The binder covers one face of a β-rich domain. It lays its last strand alongside a target strand, while its first helix crosses a neighboring patch of aromatic and polar residues. The target is a YtkA-like domain-containing protein from Actinomycetota, and the sequence shown may be only one domain of it. Both the structures and the binding outcomes here are computed by models, not measured, so whether any of these designs really binds is unknown.

Target sequence: MDATLLLSDFAEAVNGKLYVMGGGWNVLFAGGQPVNTSLAILVVVPWDQTNQKHALTIELLTDDGEPVDVGGQQVAVSGDFEVGRPPGVKPGTSMNTPFVWNFNGLVLEPGGYEWKLAIDGEPVTSRAFQVLAAPGAANA

Starting binder, a 68-residue minibinder: NLSLESLVESAERNFESLAEMYSERYEGVEAEREITRKSENSVTLRLVIRDKDGNILYAIRITISIEQ

Predicted structure:
């Protein structure tokens, strides 16, 4: 099962389509300050994996692969999803589903981080980013 | 600060958009929604969309947790 994950300033899914504003960054100049971040995710479900439940997890990890837990908030999204086979869709057609998560007011210390998506216990995609000191708080 | 309520609101908008999409494309679609507060820092959201024959067109159940 394939997925795409994009970091952005804001995202929204409307009528099954992703709308992404300020997408594609991987460096954030806001260490210690609240930031708004969004995950725009598109999962491509092969036909032979439709009509069945799939586990899903989204985690924010440090460079060391540990959950964020020092000076920050731990955020976890977990659950399951299933995409059916609507009338008129030909067998063999992959079914796409968007997921959007807007994390407003996230506070991270300077350092390296990674958003990780796993489906059925297997890593599918991830997106690393770096947080730097906020402007005016950096060394002169 | 990151709030559980803002994350839940974001998820609800996505669920509503999905329910609308299926209802516009297919006749007799039923959408079931449930939000359960598991704790002060955890909410479970569920959406199930079925066709007129009861087949699942889409289902999602997620738990969002924010802990310190």
């Amino acid at each position: 099962m394939d997925a795409t994950l994009l970091l952005s300033d804001f995202a929204e899914a409307v009528n099954g389509k992703l709308y992404v504003m300020g997408g594609g960054w991987n460096v954030l100049f806001a260490g210690g300050q609240p930031v708004n971040t969004s995950l725009a995710i598109l999962v491509v479900v092969p036909w032979d994996q439709t009509n069945q439940k799939h586990a899903l997890t989204i985690e924010l990890l440090t460079d060391d692969g540990e959950p964020v837990d020092v000076g920050g908030q731990q955020v976890a999204v977990s659950g399951d999803f299933e995409v059916g086979r609507p009338p008129g869709v030909k067998p063999g057609t992959s079914m796409n589903t968007p997921f959007v998560w807007n994390f407003n007011g996230l506070v991270l210390e300077p350092g390296g981080y990674e958003w990780k998506l796993a489906i059925d216990g297997e890593p599918v995609t991830s997106r690393a980013f770096q947080v730097l000191a906020a402007p005016g708080a950096a060394n002169a | 600060n990151l709030s559980l309520e803002s994350l839940v609101e974001s998820a609800e908008r996505n669920f509503e958009s999905l329910a609308e999409m299926y209802s516009e494309r297919y006749e007799g679609v039923e959408a079931e929604r449930e939000i359960t507060r598991k704790s002060e820092n955890s909410v479970t959201l569920r959406l199930v969309i079925r066709d007129k024959d009861g087949n699942i067109l889409y289902a999602i159940r997620i738990t969002i947790s924010i802990e310190q």

The target strand from Q74 to G84 hydrogen-bonds, backbone to backbone, with alternate residues of the binder's third strand, from L57 to E67. Between them, binder side chains such as I60 and I62 face target residues F81, F99 and W101. On the binder's first helix, S10 hydrogen-bonds to target N102, N14 to the backbone of V100, and S17 to the backbone of A13 and N15. Binder L2 sits on target V75 and F103.

## Round 1: I62W

The I62W variant's affinity for the target is predicted to be maintained, so the starting binder remains the working design. Position 62 is in the middle of the binder's third strand, where isoleucine touches only target W101. Tryptophan spreads over L56, I58, V77, S78, F99 and W101, but binder S10 loses its hydrogen bond to N102. That lost polar contact may offset the larger nonpolar surface.

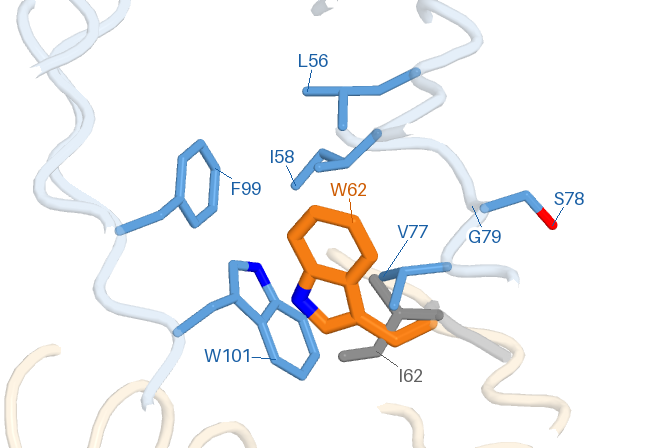
Close-up of I62W, with the old side chain in gray, the new one in orange and target residues, including L56, V77, F99 and W101, in blue. Dashes in these pictures mark polar contacts in a single prediction; the discussion ignores those that don't recur across predictions.

## Round 2: L2F + S6M + S10A

Following L2F + S6M + S10A, this binder is predicted to bind the target less tightly, and the set is dropped. F2 still packs against V75 and F103 and reaches L106, but the backbone hydrogen bond from position 2 to G105 is gone. M6 now rests on N104. A10 cannot replace the serine's hydrogen bond to N102, a plausible part of the loss, though the three changes are not separated.

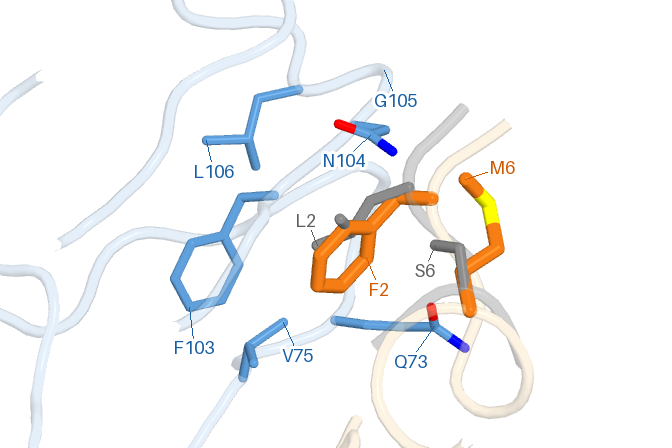
Close-up of L2F and S6M beside target residues V75, F103, N104 and L106.

## Round 3: S10D + I62W

With S10D + I62W installed, the binder is predicted to prove superior, and it becomes the working design. W62 makes the same broad contacts as in round 1. On the first helix, D10 hydrogen-bonds to both the side chain and the backbone of N102 and also packs against W101. Since I62W alone changes little, the aspartate probably matters, perhaps because its charged, polar group suits N102. S10D without the tryptophan is untested.

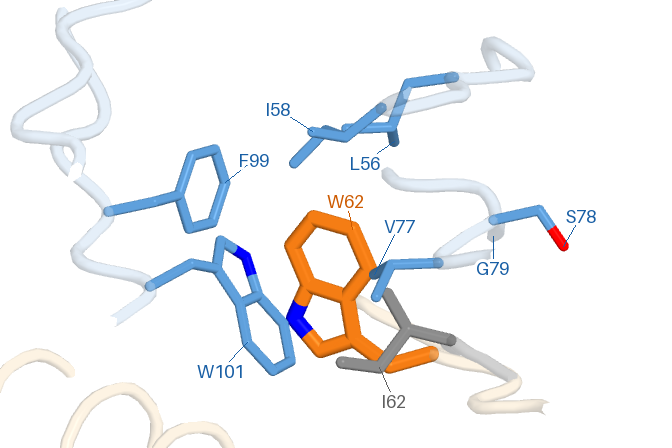
Close-up of I62W, showing the side chain at position 62 with target residues L56, I58, V77, F99 and W101.

## Round 4: E67R

Introducing E67R into the binder is predicted to leave its affinity for the target unchanged, and the working design stays as it is. Position 67 is at the end of the third strand, where its backbone pairs with that of target Q74. Arginine keeps this pairing and adds a side-chain hydrogen bond to Q74. The extra bond brings no visible benefit, perhaps because the backbone contact already does most of the work here.

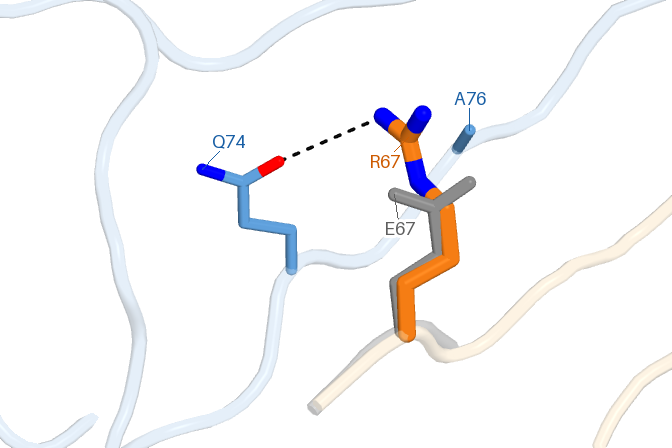
Close-up of E67R with target residues Q74 and A76.

## Round 5: E67Y

E67Y in the binder is expected to leave affinity for the target intact, so glutamate is kept. Tyrosine exchanges a charged side chain for a large aromatic one, yet the only contact listed at this position, before and after, is the backbone pairing with Q74. An interaction made by the backbone can plausibly tolerate very different side chains.

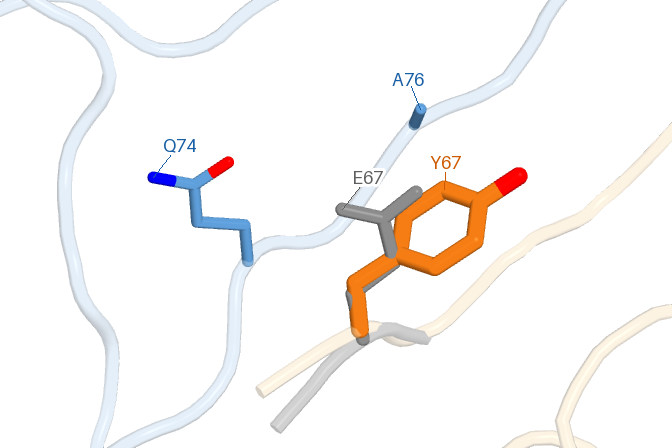
Close-up of E67Y with target residues Q74 and A76.

## Round 6: N1S + E67R

The N1S + E67R variant's affinity for the target is predicted to hold steady, and neither substitution is carried forward. At the binder's first residue, serine makes the same slight contact with N104 and G105 as asparagine did. R67 again pairs with Q74 through its backbone and bonds to it through its side chain. Binder M21 loses a backbone hydrogen bond to N15, with no clear cost in the prediction.

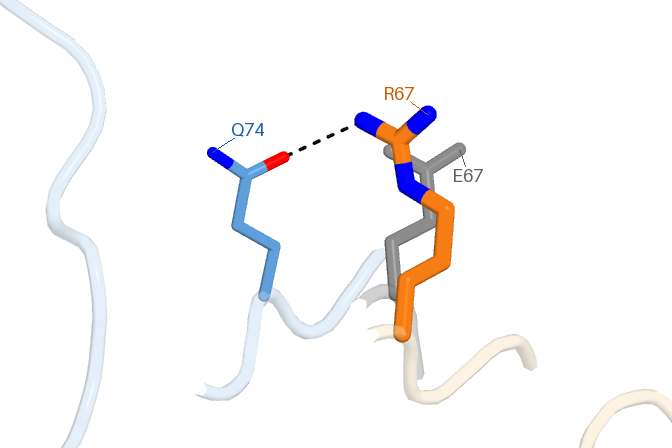
Close-up of E67R with target residue Q74.

## Round 7: L18M

Following L18M, this binder is predicted to bind the target more tightly, and M18 joins the working design. Position 18 is on the first helix, where leucine lightly touches P98. Methionine's contacts are also light, but they extend to G16 and T97. Several contacts elsewhere disappear, including that of binder I60 with F99. The gain belongs to this single substitution, but the contacts do not explain it.

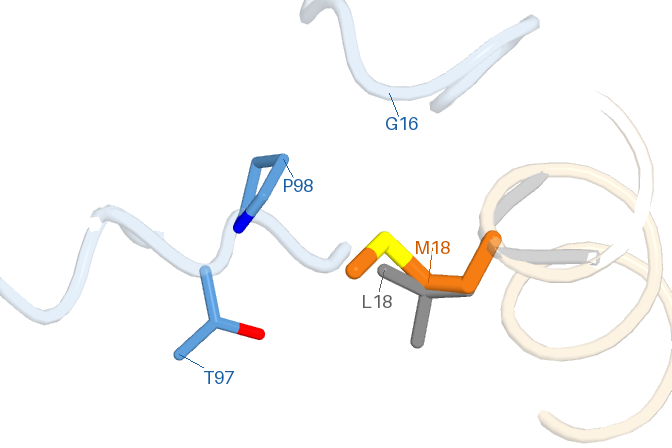
Close-up of L18M with target residues G16, T97 and P98.

## Round 8: D10E + Y58H + S65I

With D10E + Y58H + S65I installed, the binder is predicted to prove inferior, and the working design stands. E10 retains the aspartate's contacts with W101 and N102, and I65 retains the backbone pairing with A76. At position 58 on the third strand, histidine keeps the hydrogen bond to T97 but loses the tyrosine's packing against V83. The smaller ring may contribute to the decline, but no variant isolates it.

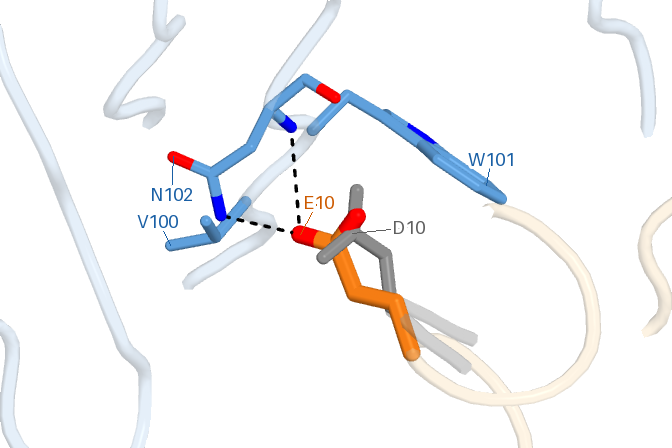
Close-up of D10E with target residues V100, W101 and N102.

## Round 9: E24N + I66V + E67R

Introducing E24N + I66V + E67R into the binder is predicted to leave its affinity for the target unchanged, so all three are set aside. On the first helix, N24 preserves the hydrogen bond to N15. Near the end of the third strand, V66 moves its packing from Q73 to V75, while R67 keeps the backbone bond to Q74. These are mostly like-for-like exchanges, which fits the flat result.

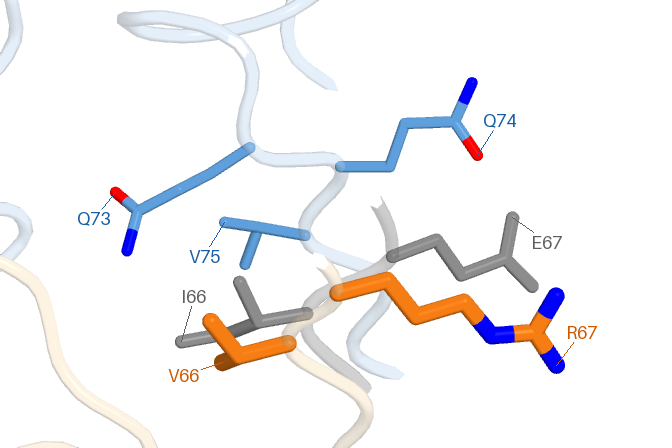
Close-up of E67R and I66V with target residues Q73, Q74 and V75.

## Round 10: I60V

I60V in the binder is expected to leave affinity for the target intact, and isoleucine stays. Position 60 is on the third strand, facing the target's phenylalanines. Isoleucine packs against F81; valine, though smaller, packs against F81 and F99. Both side chains are nonpolar and branched, so either plausibly suits this aromatic surface.

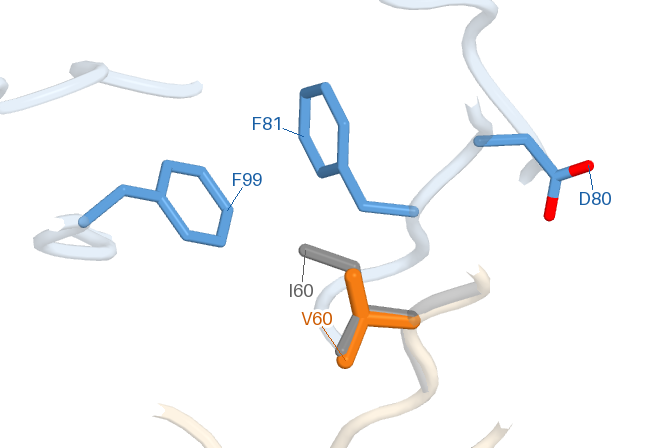
Close-up of I60V with target residues D80, F81 and F99.

## Round 11: E20Y + M21T + I66N

The E20Y + M21T + I66N variant's affinity for the target is predicted to fall sharply, and the set is rejected. On the first helix, Y20 makes no lasting contact with the target, and T21 keeps N15 but loses G16. N66 still touches Q73. Farther away, D10 loses its side-chain hydrogen bond to N102. Replacing nonpolar side chains with polar ones at 21 and 66 may be harmful, but the shares cannot be divided.

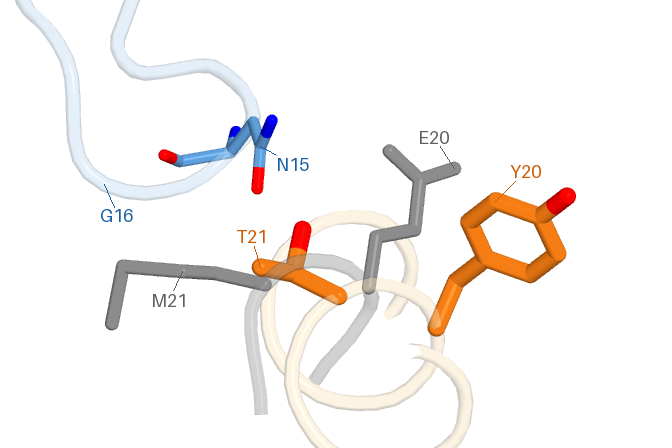
Close-up of M21T and E20Y with target residues N15 and G16.

## Round 12: W62H + E67H

Following W62H + E67H, this binder is predicted to bind the target about as tightly as the working design, which is retained. H62 gives up I58 and S78 but still covers L56, V77, F99 and W101, and its side chain hydrogen-bonds to the backbone of D80. H67 keeps the pairing with Q74. Histidine is both aromatic and polar, which may let it compensate for tryptophan's larger surface.

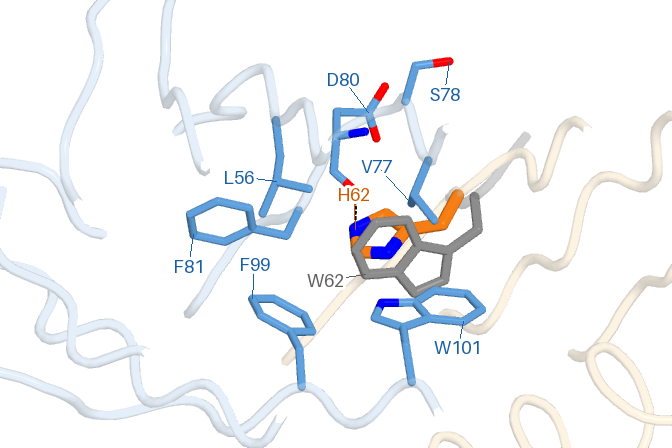
Close-up of W62H with target residues L56, V77, D80, F99 and W101.

## Round 13: M21E + I56V + W62T

With M21E + I56V + W62T installed, the binder is predicted to prove far inferior, and nothing is carried forward. T62 touches only V77, where the tryptophan covered six target residues. Binder L7 and D10 also lose their contacts with W101. E21 drops G16, while V56, just before the third strand, still packs against E82. The small threonine is a likely contributor, though it was not tested alone.

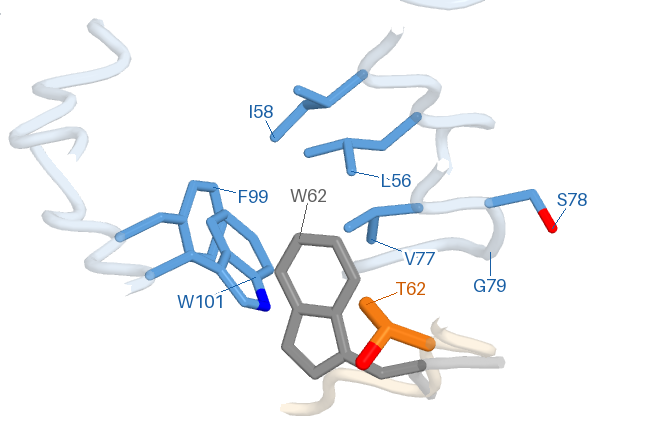
Close-up of W62T with target residues L56, I58, V77, F99 and W101.

## Round 14: N1H

Introducing N1H into the binder is predicted to leave its affinity for the target unchanged, so asparagine remains. Histidine at the first residue meets N104 and G105 as lightly as asparagine does. With so little contact before or after, the identity of this side chain plausibly matters little.

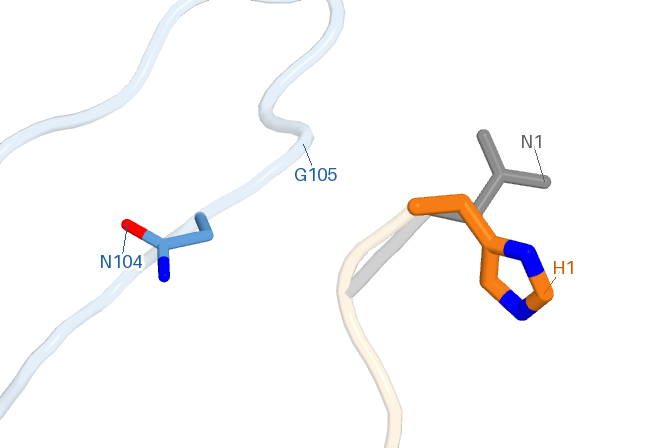
Close-up of N1H with target residues N104 and G105.

## Round 15: S17I + Y22I + E24F

S17I + Y22I + E24F in the binder is expected to lower affinity for the target greatly, and the working design is kept. All three positions are on the first helix. The serine at 17 hydrogen-bonds to the backbone of V14, N15 and G16; isoleucine retains only packing against A13. F24 loses the glutamate's hydrogen bond to N15, and I22 has no lasting contact. Nonpolar side chains cannot replace those polar bonds, a probable cause of the drop, though the blame remains shared.

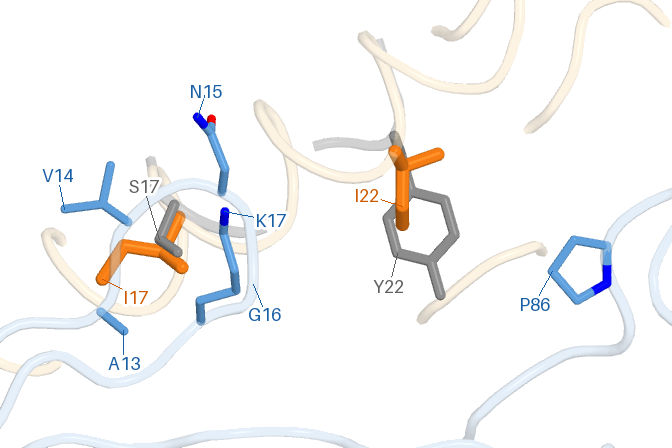
Close-up of S17I and Y22I with target residues A13, V14, N15, G16 and P86.

## Round 16: M21R + I56D + E67D

The M21R + I56D + E67D variant's affinity for the target is predicted to decrease, and the set is discarded. R21 keeps N15 and G16 and adds a hydrogen bond to the backbone of G16. D67 keeps its pairing with Q74. At position 56, however, aspartate loses the isoleucine's packing against E82. Placing a negative charge near that acidic residue may be unfavorable, but the effect is not isolated.

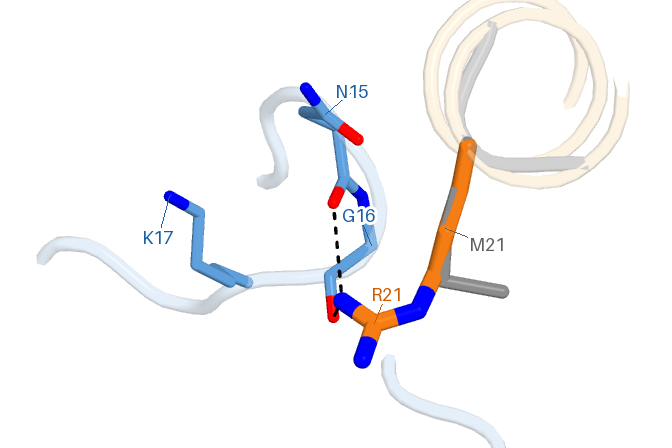
Close-up of M21R with target residues N15, G16 and K17.

## Round 17: L2V + I60V + I66V

Following L2V + I60V + I66V, this binder is predicted to bind the target more tightly, and all three substitutions enter the working design. V2 packs against V75 and L106, and its backbone bonds to Q73 instead of N104. V60 covers F81 and F99, and V66 sits on V75. Binder N1 gains a backbone bond to G105. Smaller nonpolar side chains may fit better here, but I60V alone changes little, so the gain belongs to the combination.

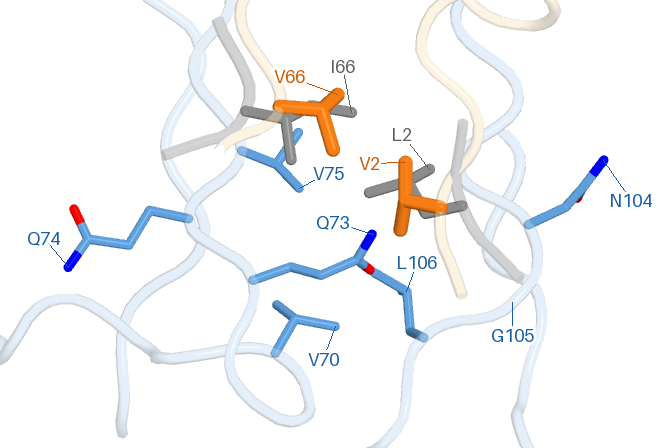
Close-up of L2V and I66V with target residues Q73, V75, G105 and L106.

## The final design and what the target wants

The last working design is the best of the run and is predicted to bind far more tightly than the starting binder. It carries L2V, S10D, L18M, I60V, I62W and I66V.

Final binder: NVSLESLVEDAERNFESMAEMYSERYEGVEAEREITRKSENSVTLRLVIRDKDGNILYAVRWTISVEQ

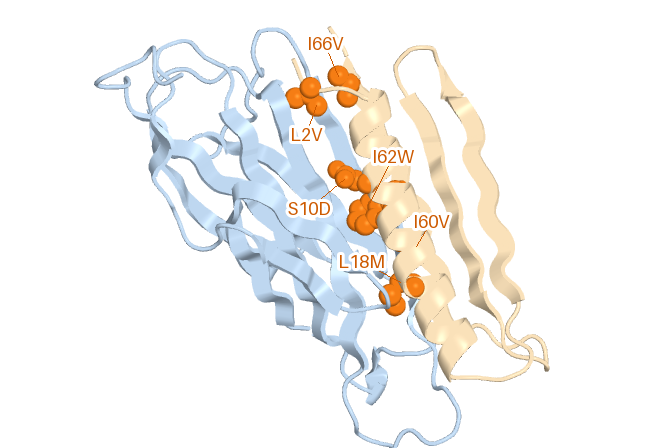
The whole final complex, with the target in pale blue, the binder in pale orange and the side chains that differ from the start as orange spheres.

The predictions favor a binder strand that pairs its backbone with target residues Q74 to G84. Side chains matter most where they face the target's nonpolar surface. Position 62 favors a broad aromatic side chain over L56, V77, F99 and W101: tryptophan serves well alongside D10, histidine appears tolerable, and threonine appears only in a set that fails badly. Positions 60 and 66 accept isoleucine or valine, and asparagine at 66 is suspect. Valine at position 2 belongs to the best combination.

On the first helix, position 10 favors aspartate, which can bond to N102; alanine there appears only in a weaker set. Position 17 seems to need a small polar side chain for the backbone of V14 to G16, and position 24 a polar one for N15. Methionine is the one clear single-residue gain at 18, for reasons the contacts leave open. At 21, methionine is the safest choice, since threonine, glutamate and arginine all appear only in losing sets.

Positions 1 and 67 offer little leverage. Serine or histidine at 1, and arginine or tyrosine at 67, leave the prediction essentially unchanged. What to avoid is a small side chain at 62, a nonpolar one at 17 or 24, and an acidic one at 56 near E82. Each of these warnings comes from substitutions made together, so each is a lead to test singly rather than a settled rule.